# Interface substitutions in a minibinder against a DUF6869 protein

The target was a DUF6869 domain-containing protein from Electrothrix, possibly a single domain of it.

Target sequence: MTDQELAEMFLREYDDVQKSRKTPRQAILYVDTLVNNDPQNALELLATIIDSCKNNKELAYVAAGPLENLFVYHGYAIIDKIKEKADCSEKLQLALSGVWLDEDEDTIFFRWRELLELYKFVGDNPRQALRAAEFHTND

Starting binder sequence: FDVFEIFLASAPFGGIPSQDLGIRQAKRLVKVKRENPEEVPEAHIREAIEIMEEIIEELKSRSPKLYEAGQAVLADLKALLA

Computed backbone of the complex, before any changes:
Amino acid sequence: MTDQELAEMFLREYDDVQKSRKTPRQAILYVDTLVNNDPQNALELLATIIDSCKNNKELAYVAAGPLENLFVYHGYAIIDKIKEKADCSEKLQLALSGVWLDEDEDTIFFRWRELLELYKFVGDNPRQALRAAEFHTND
Amino acid sequence: FDVFEIFLASAPFGGIPSQDLGIRQAKRLVKVKRENPEEVPEAHIREAIEIMEEIIEELKSRSPKLYEAGQAVLADLKALLA
């Protein structure tokens, strides 16, 4: 299965689980396992999923789900790679603004804030930048 | 941005590595319900309680730390309905 096919399956599963929590979660669980055990390959797949997002709702899910989890589990190990990818991806920069970290609970918090400052998402409401972002949907 | 939708997708049934994420998203659900009650219907809190009870049962033998965290957030969810 190609990364593109996995990305489409992941986003479809997200939609399906909203209708019934007992629906299949194969791509969702695979991404979760990859984030936990293989953060470099997880980041590559997440970049593909982010590129496949068609709207801010999907992007917010990827950001506040598996991307946030990547920060929480492997933040210090992967943060330089995240920056490398974000330097070349406006959608990944926007996804970073959708991550929810807590200064009191998440040790990576300040490194994440540095990225938001770098990409000009500093200020009162960085998540508002994600909500205001425009996506092009394919014809 | 729907916090319950993210919670549902993040709370995998039978999934092992993401139990911490389910607890994290449940804490966020509690916070949003307290701060903006209109964003989270009580029906979503009841469903989250059901899901958290299933997740916590899987954690009981695997991780005392996550079991305690799950019990704490479950109590917070139930308090929202009191």
């Amino acid at each position: 299965m190609t990364d593109q096919e996995l990305a489409e399956m992941f986003l479809r599963e997200y939609d399906d689980v909203q209708k019934s929590r007992k629906t299949p979660r194969q791509a969702i669980l695979y991404v979760d396992t990859l984030v936990n055990n293989d953060p470099q390959n997880a980041l590559e797949l997440l970049a593909t999923i982010i590129d496949s997002c068609k709207n801010n709702k999907e992007l917010a899910y990827v950001a506040a789900g598996p991307l946030e989890n990547l920060f929480v589990y492997h933040g210090y190990a992967i943060i330089d790679k995240i920056k490398e990818k974000a330097d070349c991806s406006e959608k990944l920069q926007l996804a970073l603004s959708g991550v929810w970290l807590d200064e009191d609970e998440d040790t990576i918090f300040f490194r994440w804030r540095e990225l938001l400052e770098l990409y000009k998402f500093v200020g009162d409401n960085p998540r508002q930048a994600l909500r205001a972002a425009e996506f092009h949907t394919n014809d | 941005f729907d916090v319950f939708e993210i919670f549902l997708a993040s709370a995998p049934f039978g999934g092992i590595p993401s139990q911490d994420l389910g607890i994290r998203q449940a804490k966020r659900l509690v916070k949003v319900k307290r701060e903006n009650p209109e964003e989270v219907p009580e029906a979503h809190i009841r469903e989250a309680i059901e899901i958290m009870e299933e997740i916590i049962e899987e954690l009981k033998s695997r991780s005392p730390k996550l079991y305690e965290a799950g019990q704490a957030v479950l109590a917070d969810l139930k308090a929202l309905l009191a």

All structures and effects on binding reported here were computed, and none was measured.

## Helix 2 and the start of helix 1

Trial 1 tested D20E+Q25R+R28Q in helix 2. Binder D20 lay against target Y73, Q25 hydrogen-bonded to the target A64 backbone, and R28 paired with target E68 while resting on W100. The variant was inferior to the starting design by the score. Binder R25 kept the backbone bond and Q28 bonded to the target W100 backbone, but E20 only grazed Y73. Losing the salt bridge to E68 may have contributed.

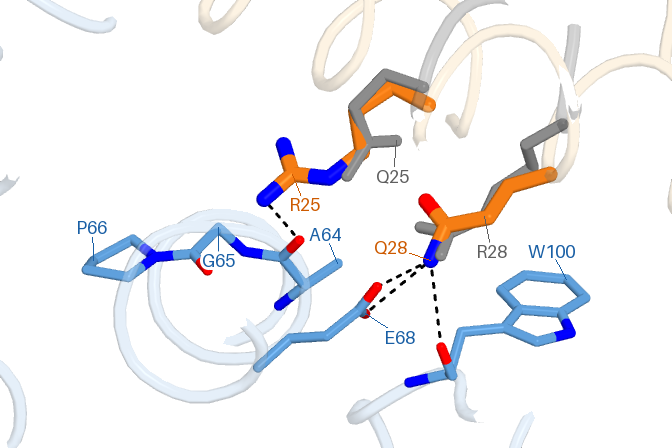
R28Q and Q25R near target A64, E68 and W100, with old side chains gray, new ones orange and target residues blue. These views use one predicted model apiece and draw its polar contacts as dashes; the text counts only contacts that most of the models share.

Trial 2 combined E5L+L21A+R24N. In helix 1, E5 formed a salt bridge with target K57 and hydrogen bonds with Y14 and Q18. In helix 2, L21 brushed target N69, and R24 bridged target E68 and D106. These substitutions were predicted to diminish binding. No reliable pose emerged, though removing two charged partners of the target offered a plausible explanation.

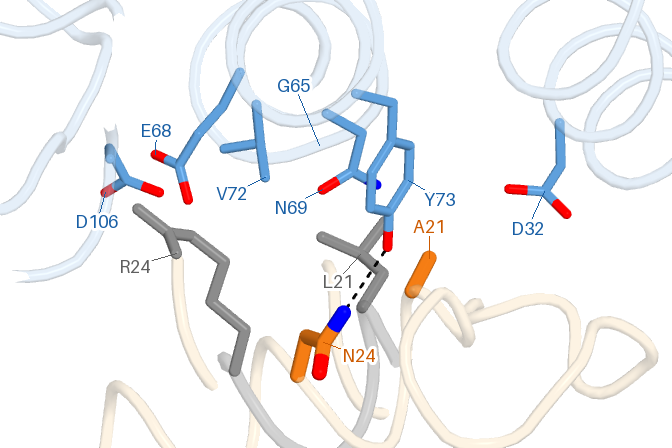
R24N and L21A near target E68, N69 and D106.

Trial 3 introduced V3L+I16H, in helices 1 and 2, where neither original residue touched the target consistently. By the score this design was superior, and it became the current lead. L3 reached target W100 and H16 skimmed L29, while binder I6 and F13 added contacts with target A60 and K22. The extra packing may have helped, but neither substitution was isolated.

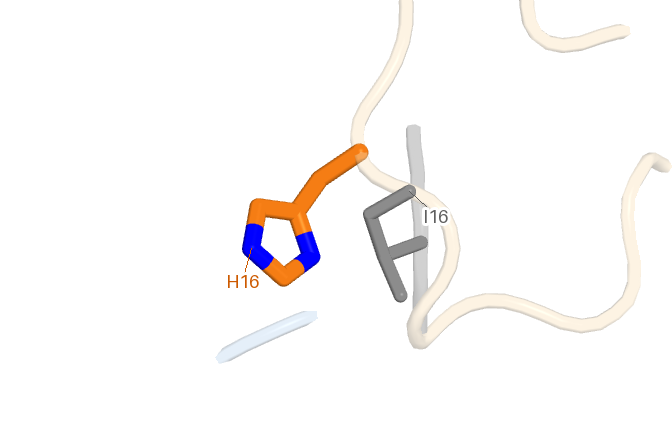
I16H, with no target residue close enough to be drawn.

## Helix 1, the adjoining loop and helix 2

Trial 4 applied A9L+P12Q+L21N. Binder A9, in helix 1, sat against target Y14 and Y61, whereas loop residue P12 and helix 2 residue L21 had no stable contacts. Affinity was expected to fall sharply. L9 additionally touched target V17, Q12 met R21, and N21 hydrogen-bonded to N69, but the binder moved and its E5 lost a backbone bond to target Q18. Leucine may have been too bulky for the space beside the tyrosines.

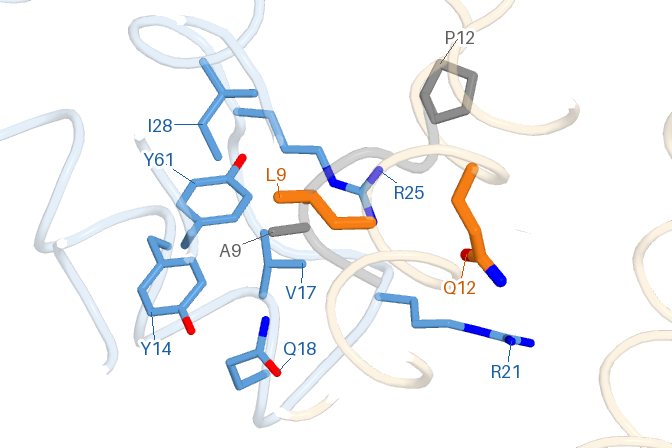
A9L and P12Q near target Y14, V17, R21 and Y61.

In trial 5, the substitutions were D2Q+F13L+P17M. D2 in helix 1 and P17 in helix 2 lacked persistent contacts, and loop residue F13 lay against target R21, K22 and R25. The combination was predicted to boost binding and replaced the current lead. Q2 hydrogen-bonded to target Y14 and the K57 backbone, L13 stayed against R21 and R25 and bonded to R25 through its backbone, and M17 grazed L29. The added hydrogen bonds may have outweighed lost contacts with target A60, although credit could not be divided.

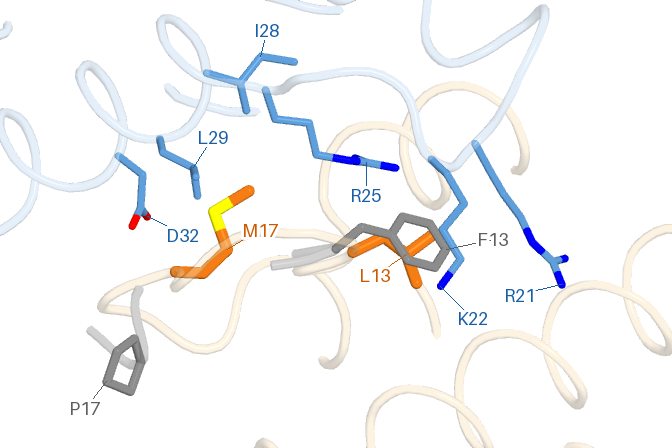
F13L and P17M near target R21, R25 and L29.

Trial 6 examined I6N+L8F+D20E. In helix 1, I6 rested on target Y61, and L8 touched Q18 and R21 while its backbone bonded to R25. D20 hydrogen-bonded to target Y73. The result was far inferior to the current lead by the score, and the complex could not be modelled with confidence. Placing polar asparagine against an aromatic surface was one possible cause.

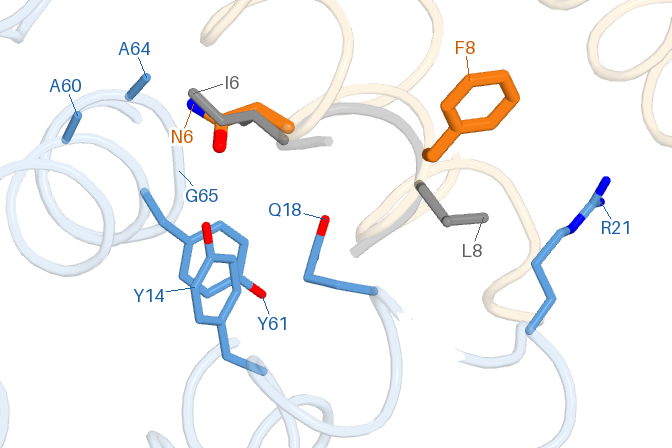
I6N and L8F near target Q18, R21 and Y61.

Trial 7 paired M17V+R24S in helix 2. M17 had marginal contact with target L29, while R24 formed salt bridges with E68 and D106 and bonded to the W100 backbone. A large reduction in affinity was expected. As with R24N, no dependable pose was found. Serine has neither the reach nor the charge to span two carboxylates, although valine, a poor helix former, could also have mattered.

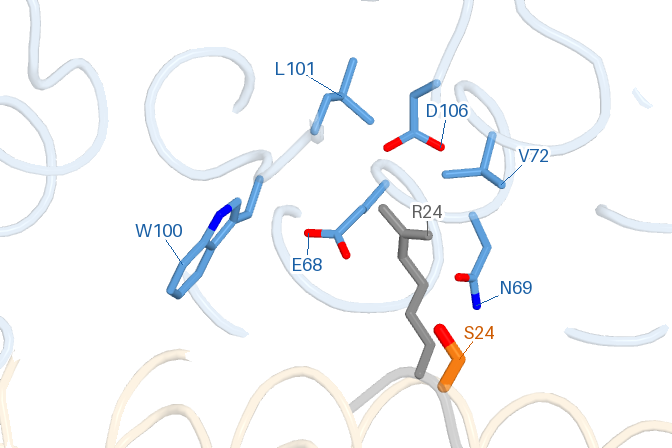
R24S near target E68, W100 and D106.

Trial 8 tested Q2Y+A9S+R28K. Q2 bonded to target Y14 and the K57 backbone, A9 adjoined Y14 and Y61, and R28 engaged E68 and W100. The prediction was for diminished binding. Y2 lay against target N56, K57 and A60 without hydrogen bonds, S9 gained a bond to Q18, and K28 kept the salt bridge but lost the W100 backbone bond. Binder E5 also lost its bonds to target Y14 and K57, suggesting that helix 1 was less well seated.

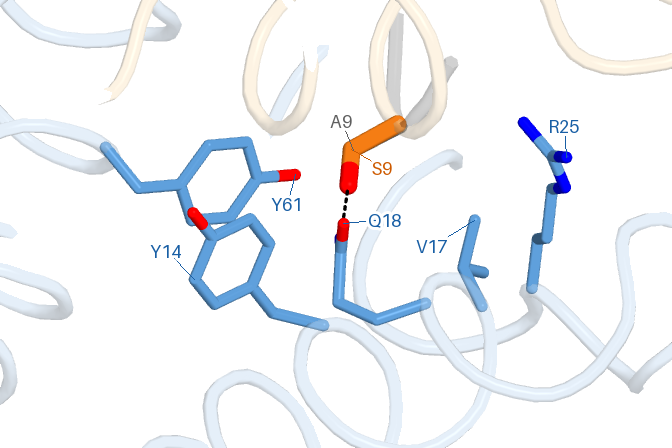
A9S near target Y14, Q18 and Y61.

Trial 9 altered helix 1 with I6V+S10R+A11E. I6 contacted target Y61, S10 skimmed R25, and the A11 backbone bonded to R25. The variant proved greatly inferior by the score. Its placement was too uncertain to assign contacts. Valine may have covered Y61 less well, or the new arginine may have been repelled by target R25.

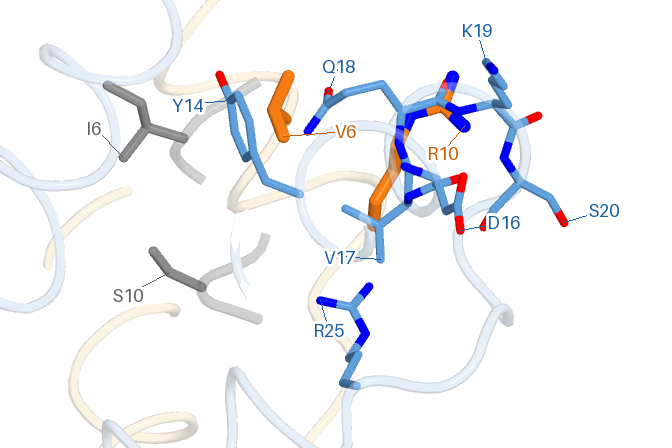
S10R and I6V, with the variant laid onto the earlier design's pose, near target Y14, Q18 and R25.

## Around target D32, N69 and W100

Trial 10 combined G15T+L21N+A69K. Loop residue G15 and helix 4 residue A69 made no lasting contacts, and L21 just reached target D32. This set was expected to enhance affinity and was adopted as the current lead. In a changed pose, T15 hydrogen-bonded to target D32, N21 bonded to N69 and the A64 backbone, and K69 grazed E105. Binder L13 gained packing against target I28 and L29. Matching polar groups to this polar patch probably helped, although trial 4 showed that L21N did not guarantee a gain.

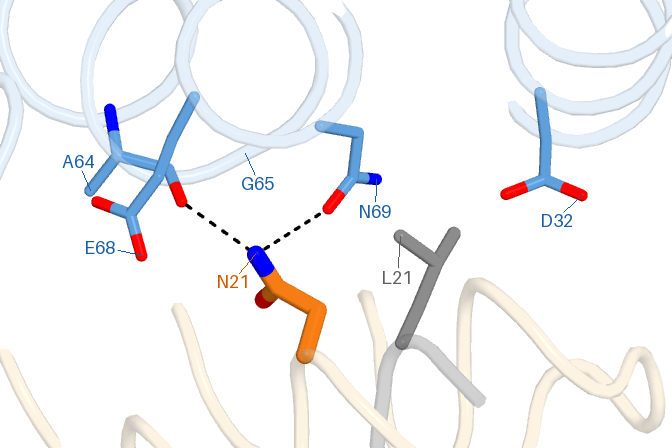
L21N near target D32, A64 and N69.

Trial 11 introduced Q2H+E5D+M17R. Q2 held its bonds to target Y14 and K57, and E5 touched Y14 and Q18 while pairing with K57. M17 now lay across target V35, N36, N69 and Y73. Binding was predicted to diminish greatly. H2 disengaged, and the shorter D5 kept the salt bridge but left Y14. R17 paired with target D32 and bonded to N36, yet lost V35 and N69, and binder L13 left D32. The new polar bonds apparently did not offset the lost packing.

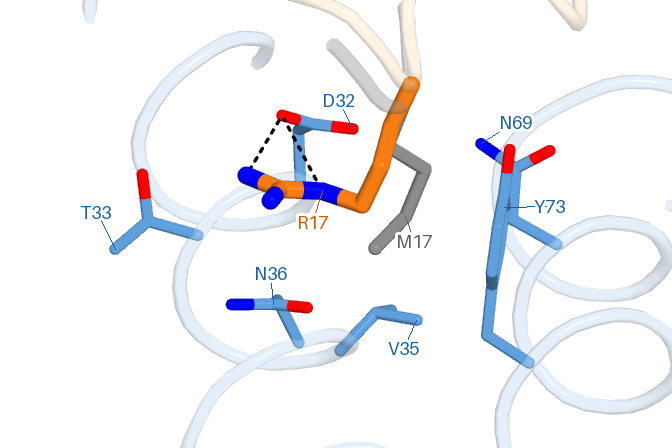
M17R near target D32, V35, N36 and Y73.

Trial 12 applied I6F+D20E+R28V. I6 nestled against target Y14, Y61 and A64, D20 bonded to Y73, and R28 engaged E68 and W100. By the score, the design was markedly inferior. F6 left the tyrosines for a patch including target A60, R127 and L130, and binder Q2 lost its hydrogen bonds. E20 retained the Y73 bond, while V28 kept only packing against W100. A ring too large for its original site and the missing E68 salt bridge were both plausible causes.

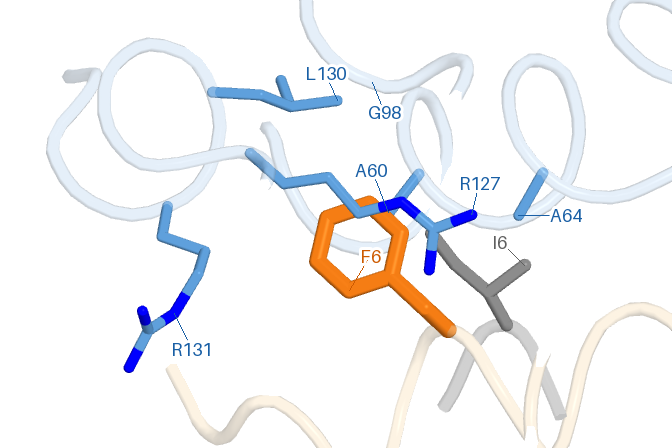
I6F, with the old binder laid onto the new pose, near target A60, A64, R127 and L130.

Trial 13 paired L3E+K31Y. L3, in helix 1, brushed target R127, and K31, in helix 2, rested on W100. The pair was expected to reduce affinity substantially. The binder repositioned, with E3 against target Y14, A60 and Y61, Y31 only skimming W100 and N125, and Q2 detached from its partners. A carboxylate may have suited that largely nonpolar patch poorly, but the contacts did not establish what drove the move.

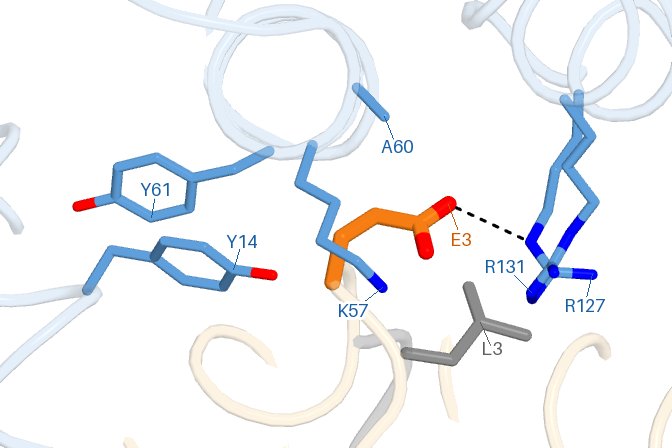
L3E, with the old binder laid onto the new pose, near target Y14, A60, Y61 and R127.

## The N-terminus near target Y14 and K57

Trial 14 repeated Q2Y+A9S+R28K on the current lead. Q2 bonded to target Y14 and K57, A9 adjoined Y14 and Y61, and R28 engaged E68 and W100. The set was again inferior by the score. S9 and K28 preserved those contacts, while Y2 lay against target K57 and A60 without hydrogen bonds. Binder E5 again lost its salt bridge, and both E5 and I6 left target Y14, pointing to a disturbance of helix 1.

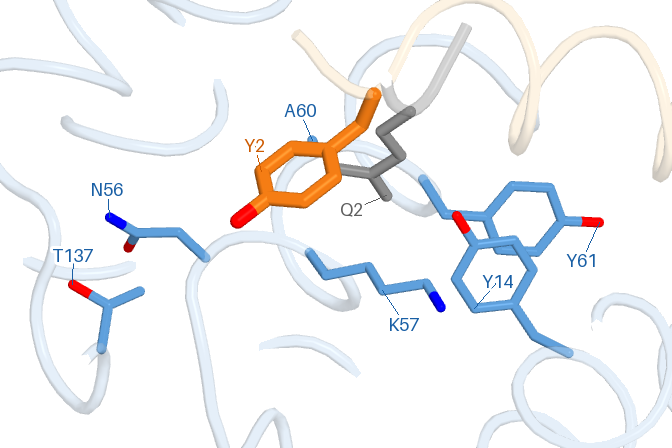
Q2Y near target Y14, K57 and A60.

Trial 15 examined E5P+T15D. E5 contacted target Y14, Q18 and K57, and T15 hydrogen-bonded to D32. The model predicted severely diminished binding. In an altered pose, P5 only grazed target Q18, D15 only grazed N36, and binder Q2 lost its contacts. Proline removed the charge and may have distorted helix 1, while aspartate was probably repelled by target D32.

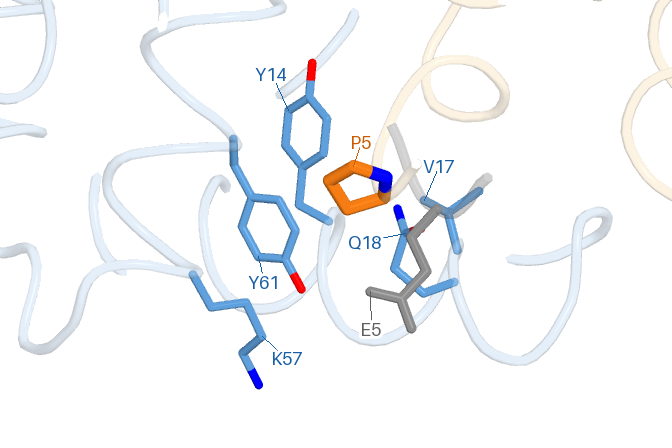
E5P near target Y14, Q18 and K57.

Trial 16 tested Q2D+I56V. Q2 bonded to target Y14 and the K57 backbone, whereas I56, in helix 3, had no regular target contact. Affinity was expected to stay about the same, and the current lead was retained. D2 merely brushed target Y14 and V56 remained uninvolved, but binder F1 gained contacts with target K57, A60 and R127. The Q2 hydrogen bonds therefore appeared dispensable, perhaps because F1 compensated.

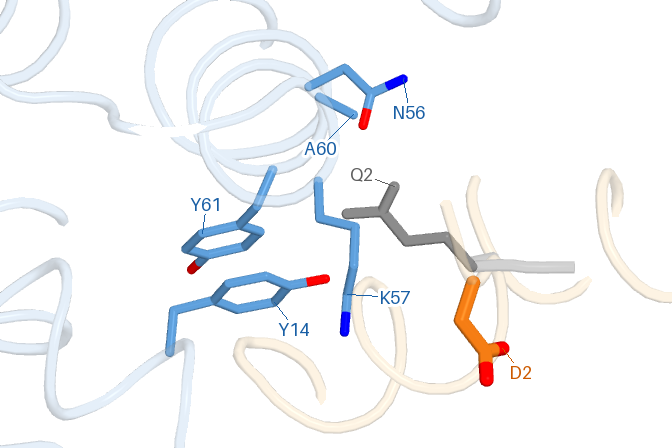
Q2D near target Y14, K57 and A60.

Trial 17 combined Q2G+L8A+I51L. Q2 engaged target Y14 and K57, the L8 backbone bonded to R25, and I51, in helix 3, lay against R21. This variant came out inferior by the score. A8 and L51 preserved their contacts, and G2 skimmed target Y14. Unlike in trial 16, binder E5 lost its salt bridge with target K57, possibly because flexible glycine loosened the start of the helix.

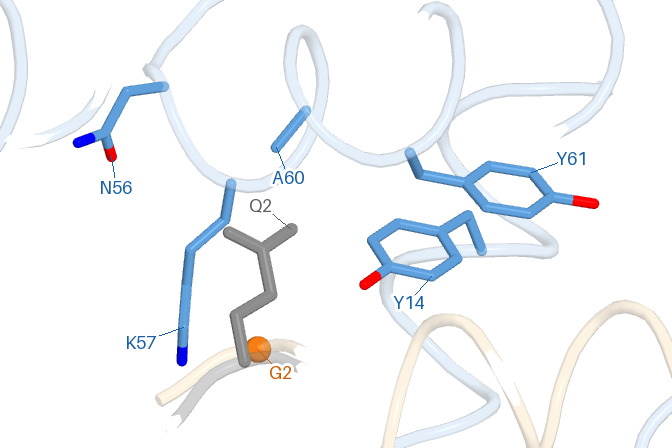
Q2G near target Y14 and K57.

Trial 18 introduced E5R+L13V. E5 paired with target K57 and touched Y14 and Q18, and L13 covered target R25, I28, L29 and D32. A steep reduction in affinity was expected. The binder shifted, neither new residue held a contact, and Q2 detached as well. Arginine was probably repelled by target K57, and valine may have been too short to replace leucine.

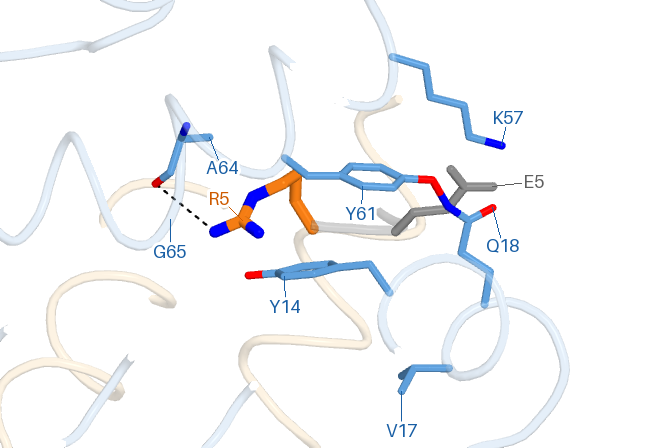
E5R near target Y14, Q18 and K57.

## What the target favors

The best design overall came from trial 10 and was far superior to the start by the score, with a confidently modelled interface. It carried D2Q+V3L+F13L+G15T+I16H+P17M+L21N+A69K.

Final binder sequence: FQLFEIFLASAPLGTHMSQDNGIRQAKRLVKVKRENPEEVPEAHIREAIEIMEEIIEELKSRSPKLYEKGQAVLADLKALLA

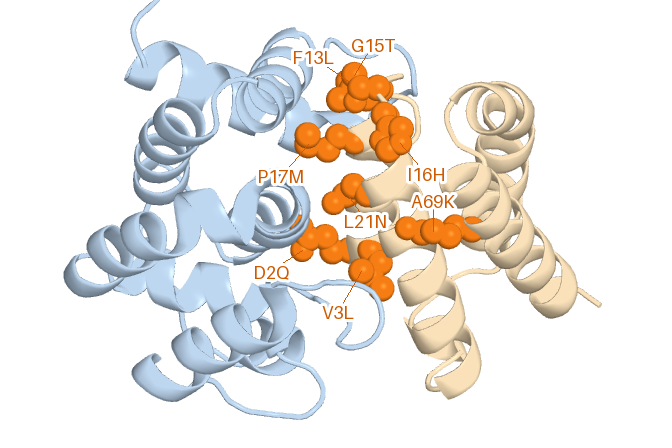
The final complex, with the target pale blue, the binder pale orange and side chains that differ from the start as orange spheres.

Because every trial changed several residues, preferences at single positions remained inferences. In binder helix 1, the predictions favored glutamate at position 5 opposite target K57, isoleucine at 6 and a small alanine at 9 against target Y14 and Y61. Position 2 accommodated glutamine or aspartate. In the loop and early helix 2, they favored leucine at 13 against target I28 and L29, a neutral hydrogen-bond donor at 15 for D32, and methionine at 17 across V35 and Y73.

Further along helix 2, the preferred binder residues were D20 for target Y73, N21 and Q25 for the A64 backbone, with N21 also reaching N69, and K31 against W100. Arginines at binder positions 24 and 28 suited the acidic patch, both pairing with target E68 and R24 also with D106. Binder E39 paired with target R131, and E50 and E54 with target R21, but these were never varied.

The predictions argued against replacing either helix 2 arginine or E5, resizing I6 or A9, shortening L13, and placing like charges opposite target K57 or D32. They favored additions at underused positions that left the charged and nonpolar anchors in place.